# Designing a nanobody against a bacterial response regulatory domain

The target is a bacterial protein containing a response regulatory domain. Its binding site spans helices and nearby loops, mixing nonpolar side chains with glutamates and lysines.

Target sequence: MNNLKETTVKNILIIEDNENMLRMMSDLLGRAGYSILTATDGVQGLKKFKTHTPDLVITDIIMPDKEGLEVIMELNKQQPRPKVIAVSGGGILEPQTYLSLAKKLGADNTLAKPFRPAELLSLVKQLLA

The binder is a 117-residue nanobody, with binding loops CDR1, CDR2 and CDR3.

Starting sequence: DVQLVESGGGVVQPGGSLRLSCVASGYTSDALISGWYRQAPGKEREKVAHIVESGTTFYADSAKGRFTISRDESKNTVYLQMNSLRPEDTAAYYCRALYYSKNRAYWGQGTLVTVSS

Here is the predicted structure of the unmutated complex.
Amino acid sequence: MNNLKETTVKNILIIEDNENMLRMMSDLLGRAGYSILTATDGVQGLKKFKTHTPDLVITDIIMPDKEGLEVIMELNKQQPRPKVIAVSGGGILEPQTYLSLAKKLGADNTLAKPFRPAELLSLVKQLLA
Amino acid sequence: DVQLVESGGGVVQPGGSLRLSCVASGYTSDALISGWYRQAPGKEREKVAHIVESGTTFYADSAKGRFTISRDESKNTVYLQMNSLRPEDTAAYYCRALYYSKNRAYWGQGTLVTVSS
């Protein structure tokens, strides 16, 4: 075993209440070689963050129980602080309003739905490089 | 510190209307996002509607076309106008607001809405 060539697999937590979207993002990023954790709401997401301390969190802004905006605010307080991508919900009027709030609360990047899979992958590679 | 107090709940017949109020007191500035949630007995709490500081609104599918969220900044009050109420709307209704200056969200104590035939 050569310790100089040891690689570290980056861990990504995806917080998304839409199961089809969650599966799509998980499959995309898993195939790209990342270790994927999933959560269907902000409460579950924060619990998994504290247990696993992922390198990146991808969170939807609008969720049933705990706002993605509040999730971002709580993540910004963490030590170590993860990288955060905030994703707007589909069909939301004025998504830039919500993305601007996410940036104000500490998101490193934002992404509006609908987005192409390549856009998400590119942002992830940039943030975890 | 911030306190949120809901009022306006009660018992109403199906098809009726209620207006909920959420008054913020203590140290307050404009909330980034204010909203209404509800929890029926034995059910998970769910979002009903929210309004952000710019005035943009969001409604859950169960509320669209029947409920209207609005804000009166001069009174530090957020309203939920609920029309065409159905028995399925029976729940405890909670106000929530996220404040940048406080770096946290606050919940109200809740107000009960019962829609009964």

All structures and effects on binding described here are computed predictions, not laboratory measurements. Numbering runs sequentially along each chain and follows no antibody scheme. Each trial makes one or more swaps in the reference, the best design so far, and is judged against it.

## CDR3 and CDR1 along the target helices

Trial 1 swaps binder leucine 98 to threonine, and predicted binding falls sharply. Leu98 in CDR3 rests against target Met73, whereas the variant has no reliable placement on the target. Threonine is shorter and carries a hydroxyl, so it probably covers this nonpolar spot poorly.

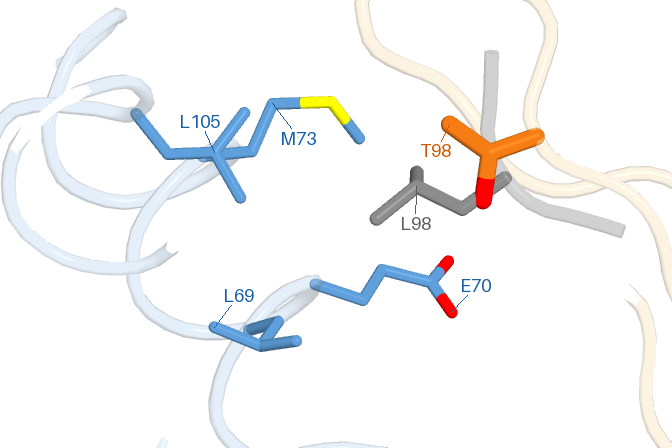
Leucine 98 to threonine is overlaid on the reference pose, with the old side chain gray, the new one orange, and target Leu69, Glu70, Met73 and Leu105 blue. Throughout, dashed lines are the polar contacts of just the one model drawn; only those that persist from model to model count as bonds in the text.

With leucine 32 to valine, valine 52 to glutamine and glutamate 53 to valine in trial 2, modelled binding comes out much weaker. In the reference, Leu32 of CDR1 lies against target Lys104 and Leu105. In CDR2, Val52 meets target Tyr98 and Leu101, and Glu53 grazes target Leu101 and Lys104. The variant cannot be placed with confidence. Lost nonpolar packing is plausible, but no single swap can be blamed.

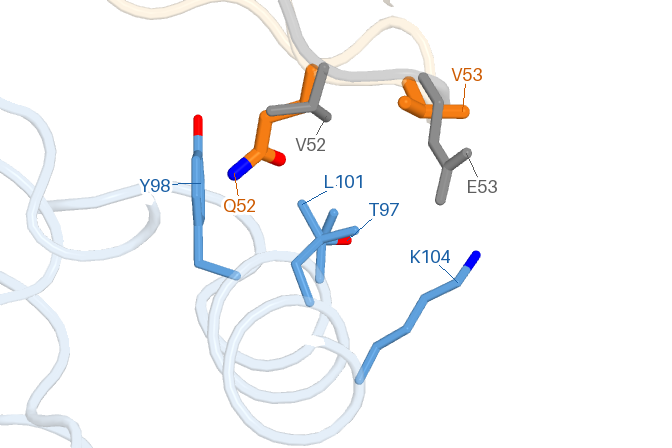
Valine 52 to glutamine and glutamate 53 to valine are overlaid on the reference pose near target Tyr98, Leu101 and Lys104.

In trial 3, alanine 105 to asparagine is predicted to be highly detrimental. Binder Ala105 in CDR3 only brushes target Glu70 and Met73, yet replacing it leaves no dependable pose. There may be too little room here for a larger, polar group.

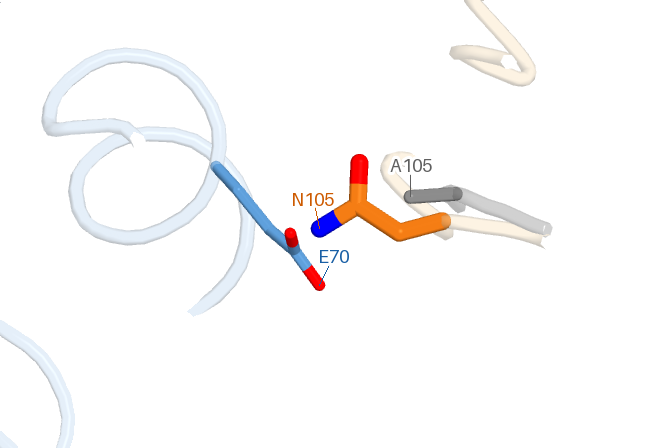
Alanine 105 to asparagine is overlaid on the reference pose beside target Glu70.

## CDR2 near target Tyr98, and CDR3 near target Glu70

The histidine 50 to tyrosine variant of trial 4 is expected to engage the target far less strongly than the reference. Binder His50 in CDR2 lies against target Tyr98 and hydrogen-bonds to it. The variant's pose is uncertain, but the longer tyrosine may crowd the site and miss that bond.

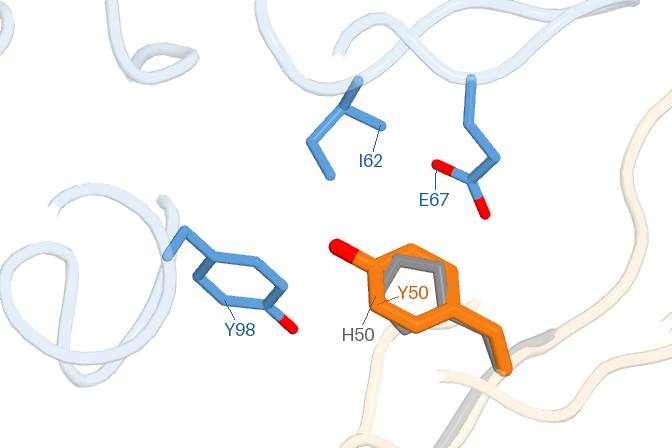
Histidine 50 to tyrosine is overlaid on the reference pose among target Ile62, Glu67 and Tyr98.

After glutamate 53 to alanine, serine 54 to arginine and arginine 96 to glutamate in trial 5, predicted binding is greatly reduced. Binder Glu53 makes only marginal contact, as does Ser54 with target Thr97, while Arg96 in CDR3 forms a salt bridge with target Glu70. No trustworthy pose emerges. Reversing that charge would set two acids together, which may outweigh any relief of the repulsion between Arg96 and target Lys66, though the other swaps could contribute.

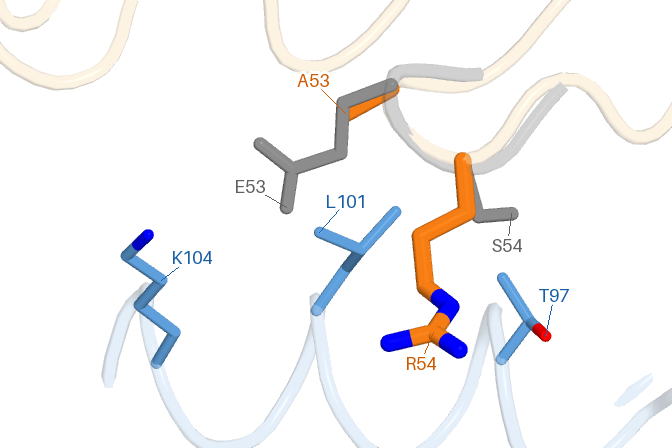
Serine 54 to arginine and glutamate 53 to alanine are overlaid on the reference pose near target Thr97, Leu101 and Lys104.

With threonine 56 to serine, arginine 96 to asparagine and tyrosine 100 to arginine in trial 6, computed binding comes out far weaker. Thr56 in CDR2 hydrogen-bonds to target Glu94 and sits against it and Tyr98, while Tyr100 in CDR3 covers target Lys104 and Leu105. The variant finds no clear position. Each swap could cost something: serine lacks a methyl group, asparagine cannot keep the salt bridge, and arginine brings positive charge near a lysine.

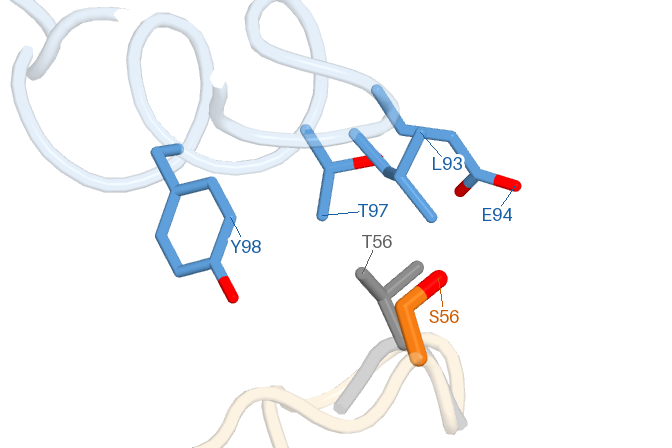
Threonine 56 to serine is overlaid on the reference pose beside target Leu93, Glu94, Thr97 and Tyr98.

## Around target Met73 and Lys77

In trial 7, combining leucine 98 to phenylalanine, tyrosine 100 to glutamine and arginine 104 to isoleucine is strongly detrimental to predicted binding. The first two replace binder residues that cover target Met73, Lys104 and Leu105, while binder Arg104 only skims Met73. With no credible pose for the variant, the contacts cannot say which change matters.

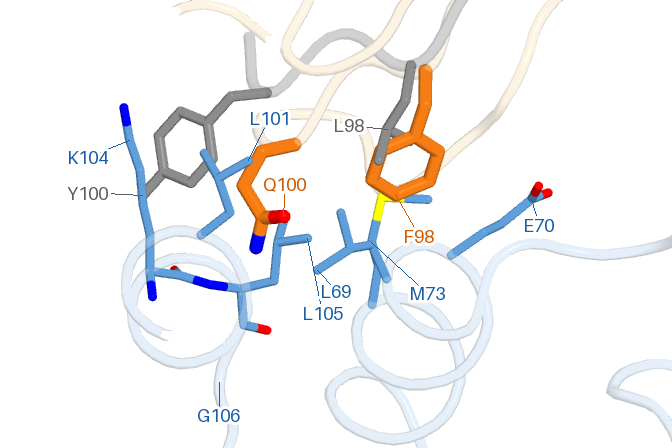
Leucine 98 to phenylalanine and tyrosine 100 to glutamine are overlaid on the reference pose near target Met73, Lys104 and Leu105.

The asparagine 103 to lysine variant of trial 8 is modelled to engage the target about as strongly as the reference. Binder Asn103 leans on target Met73 and Lys77 and makes a backbone hydrogen bond to the latter. Lysine loses the packing but keeps the bond, suggesting that this side chain matters little in this pose. The starting design remains the reference.

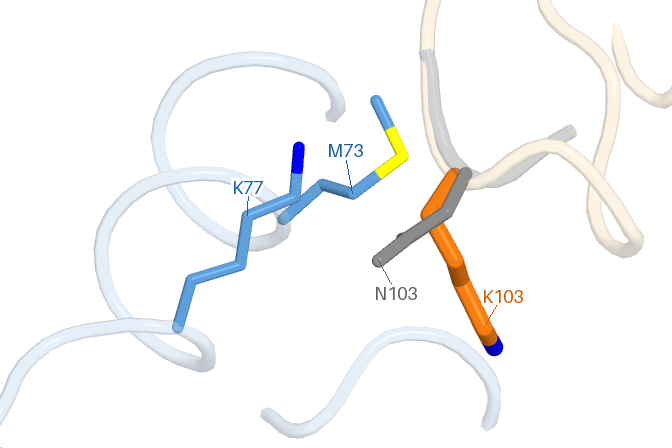
Asparagine 103 to lysine is shown beside target Met73 and Lys77.

After glutamate 53 to aspartate, phenylalanine 58 to glycine and asparagine 103 to glutamine in trial 9, predicted binding is improved, and this becomes the reference. The shorter Asp53 forms a salt bridge with target Lys104, which glutamate only grazes. Position 58 in CDR2 gives up its packing against target Ile62 and lightly touches target Ile92 and Leu93. Gln103 keeps only faint contact with target Met73, Lys77 and Leu105.

Elsewhere, binder His50 shifts its packing from target Tyr98 to Ile92 and Leu93, binder Val52 leaves target Tyr98 and Leu101, and binder Ile33 picks up Leu101. Removing the phenyl ring may let CDR2 settle differently, but the gain belongs to the three swaps together.

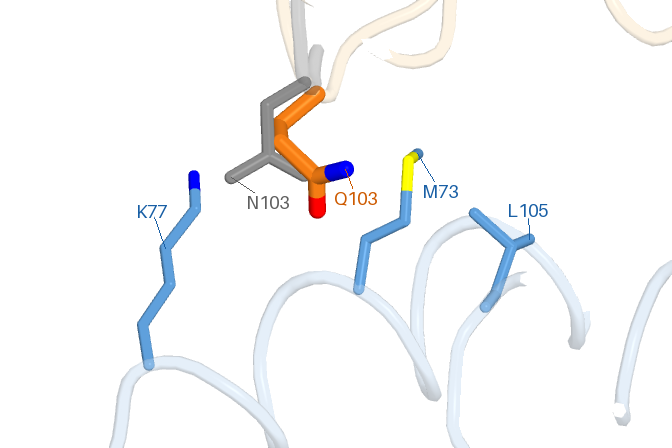
Asparagine 103 to glutamine is shown with target Met73, Lys77 and Leu105.

With glycine 58 to glutamate, leucine 98 to isoleucine and arginine 104 to tyrosine in trial 10, modelled binding comes out much weaker. In the reference, Gly58 lies by target Ile92 and Leu93, and Leu98 and Arg104 face target Met73. The variant's placement is unreliable. A charge beside the nonpolar loop is one possible cause, which this trial does not isolate.

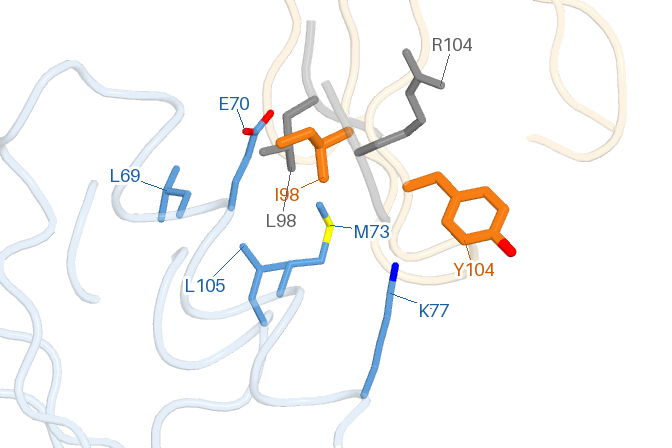
Leucine 98 to isoleucine and arginine 104 to tyrosine are shown near target Leu69, Met73 and Lys77.

## CDR2 and the target loop at Ile92 and Leu93

In trial 11, histidine 50 to leucine is highly beneficial for predicted binding, and it is carried forward. Binder Leu50 sits against target Ile92 and Leu93, just as histidine does. With the partners unchanged, the likely explanation is that an aliphatic side chain suits them better than a polar ring, which is costly to remove from water. Binder Gln103 also gains a hydrogen bond to target Asn76, while binder Arg96 loses a salt bridge to target Glu67.

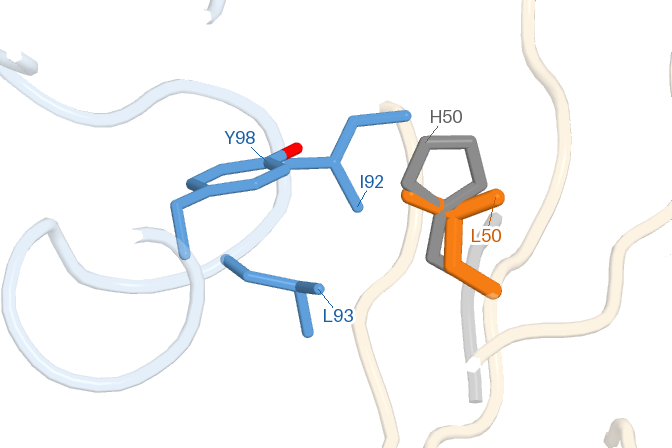
Histidine 50 to leucine is shown with target Ile92, Leu93 and Tyr98.

The trial 12 variant, with leucine 50 to histidine, aspartate 53 to glutamate and glycine 58 to asparagine, is expected to engage the target less strongly than the reference. His50 returns to target Tyr98, Glu53 trades the salt bridge for packing against target Leu101, and Asn58 brushes target Ile62 and Tyr98. Binder Thr56 regains its hydrogen bond to target Glu94, and Gln103 loses its bond to target Asn76. The interface appears to slip back toward its starting arrangement.

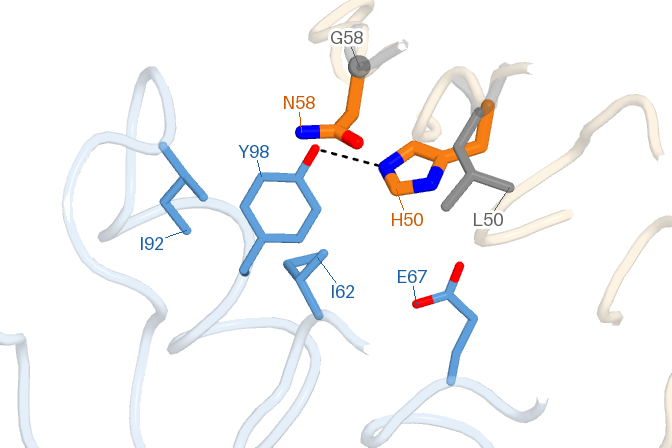
Leucine 50 to histidine and glycine 58 to asparagine are shown near target Ile62, Ile92 and Tyr98, with the reference overlaid on the new pose.

## CDR2 and CDR3 across the helical face

After valine 52 to threonine, arginine 96 to asparagine and leucine 98 to methionine in trial 13, computed binding is reduced. Thr52 only skims target Thr97, where valine packs. Asn96 has no lasting contact, so the salt bridge to target Glu70 disappears. Met98 keeps target Met73 and exchanges Leu105 for Leu69 and Glu70. The missing charge pair is a plausible cost, although it is not tested alone.

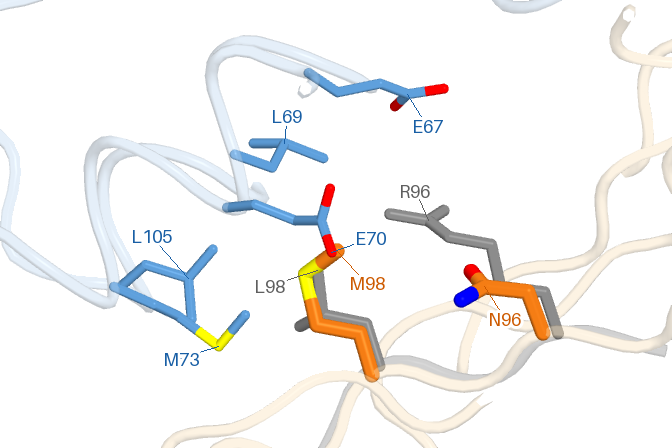
Leucine 98 to methionine and arginine 96 to asparagine are shown with target Glu67, Leu69, Glu70 and Met73.

With aspartate 53 to glutamate, glycine 58 to methionine and leucine 98 to methionine in trial 14, predicted binding comes out far weaker. The swaps alter the salt bridge partner of target Lys104, add bulk beside target Ile92 and Leu93, and put a more flexible chain over target Met73 and Leu105. No convincing pose results, so the cause stays unresolved.

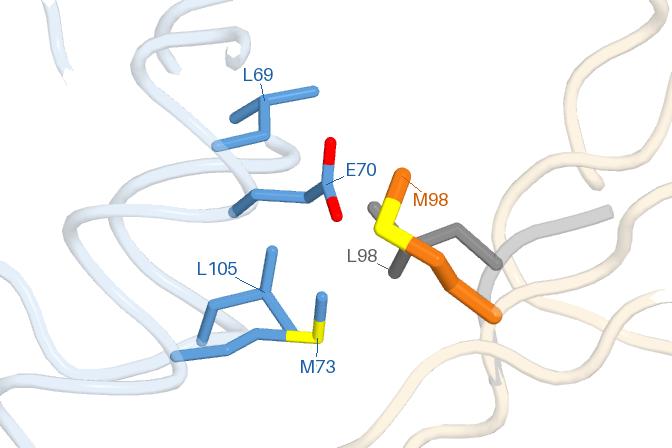
Leucine 98 to methionine is shown among target Leu69, Glu70, Met73 and Leu105.

In trial 15, valine 52 to threonine alone is roughly neutral for modelled binding, and the reference keeps valine. Packing against target Thr97 gives way to light contact with Leu93, Thr97 and Leu101. Threonine's similar branched shape probably makes it tolerable, which points to the swaps at binder positions 96 and 98 for the loss in trial 13.

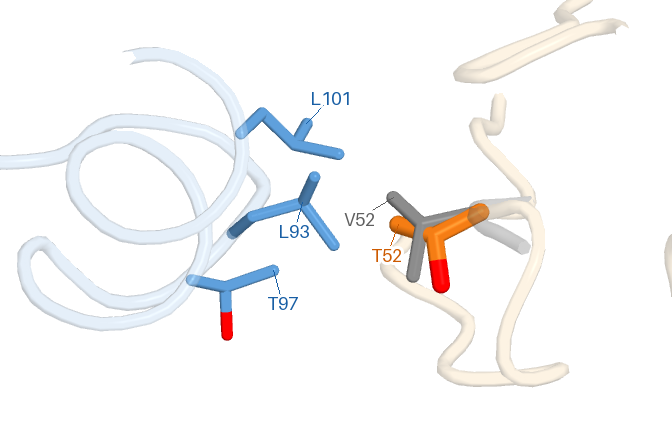
Valine 52 to threonine is shown beside target Leu93, Thr97 and Leu101.

The trial 16 variant, with leucine 98 to isoleucine, tyrosine 100 to leucine and arginine 104 to glutamate, is predicted to engage the target more strongly and becomes the reference. Ile98 holds target Met73 and reaches Leu69 in place of Leu105, which binder Leu100 covers as tyrosine does. Glu104 forms a salt bridge with target Lys77, where arginine offers only a like charge. Binder Leu32 and Val52 also gain packing against target Leu101.

The new charge pair may help, but the credit is shared. Because isoleucine is accepted here, it is unlikely to explain trial 10 by itself.

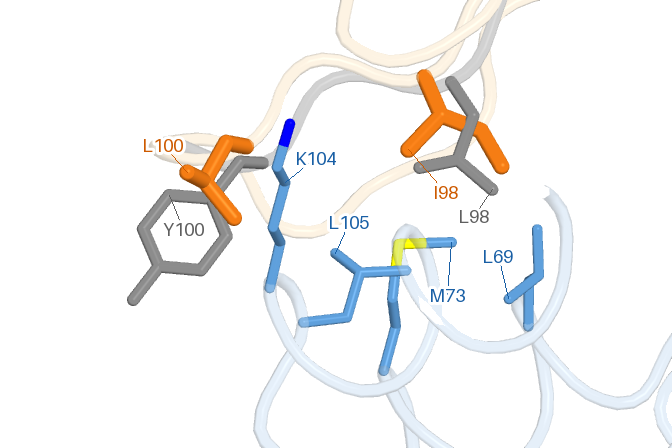
Leucine 98 to isoleucine and tyrosine 100 to leucine are shown with target Leu69, Met73, Lys104 and Leu105.

## Binder positions 58 and 101

After glycine 58 to aspartate in trial 17, predicted binding is greatly reduced. Binder Asp58 presses against target Ile92 and Leu93, which glycine hardly reaches. The extra contact probably hurts because it takes a carboxylate out of water and sets it against side chains that offer neither a countercharge nor a hydrogen bond.

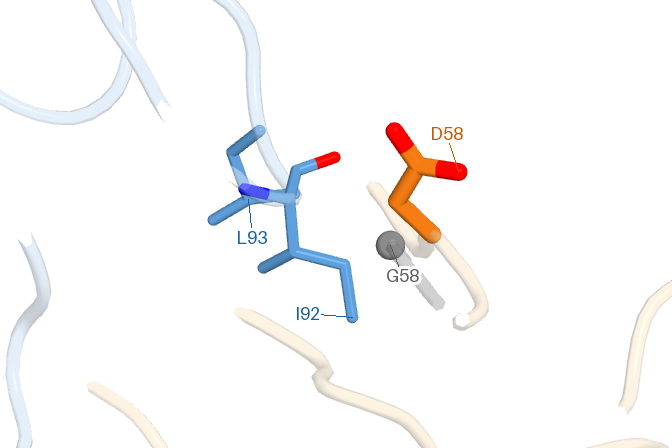
Glycine 58 to aspartate is shown beside target Ile92 and Leu93.

With serine 101 to alanine in trial 18, computed binding comes out about equal to the reference. Neither residue at this CDR3 position makes a persistent contact with the target, so the hydroxyl seems dispensable. The swap is not kept.

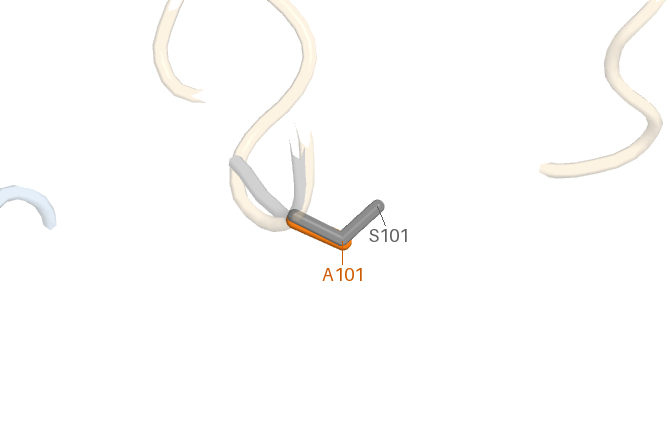
Serine 101 to alanine is shown with no target residue close enough to draw.

## The whole interface

The best design overall comes from trial 16 and is predicted to bind far better than the start. It carries Asp53, Gly58 and Gln103 from trial 9, Leu50 from trial 11, and Ile98, Leu100 and Glu104 from trial 16.

Final sequence: DVQLVESGGGVVQPGGSLRLSCVASGYTSDALISGWYRQAPGKEREKVALIVDSGTTGYADSAKGRFTISRDESKNTVYLQMNSLRPEDTAAYYCRAIYLSKQEAYWGQGTLVTVSS

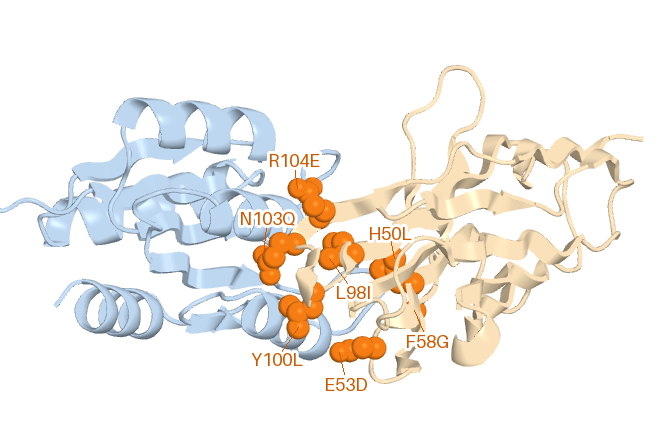
The final complex is shown with the target pale blue, the binder pale orange, and the side chains that differ from the start as orange spheres.

In this confidently modelled interface, the predictions favor aliphatic side chains over the target's nonpolar patches. The clearest case is binder Leu50 against target Ile92 and Leu93. Binder Ile98 covers target Leu69 and Met73, binder Leu100 covers target Leu105, and binder Leu32, Ile33 and Val52 gather around target Leu101.

Around these patches, the predictions favor complementary polar groups: binder Lys47 in the framework pairs with target Glu67, Arg96 with target Glu70 and once again Glu67, Asp53 with target Lys104, and Glu104 with target Lys77. Binder Gln103 hydrogen-bonds to target Asn76. None of these pairings is tested in isolation.

The binder appears to tolerate threonine at 52, alanine at 101 and, in the starting design, lysine at 103. The predictions favor keeping glycine at 58 and alanine at 105, and avoiding aspartate at 58, asparagine at 105, threonine at 98 and tyrosine at 50. On the weaker evidence of combined swaps, they also disfavor removing the positive charge at 96.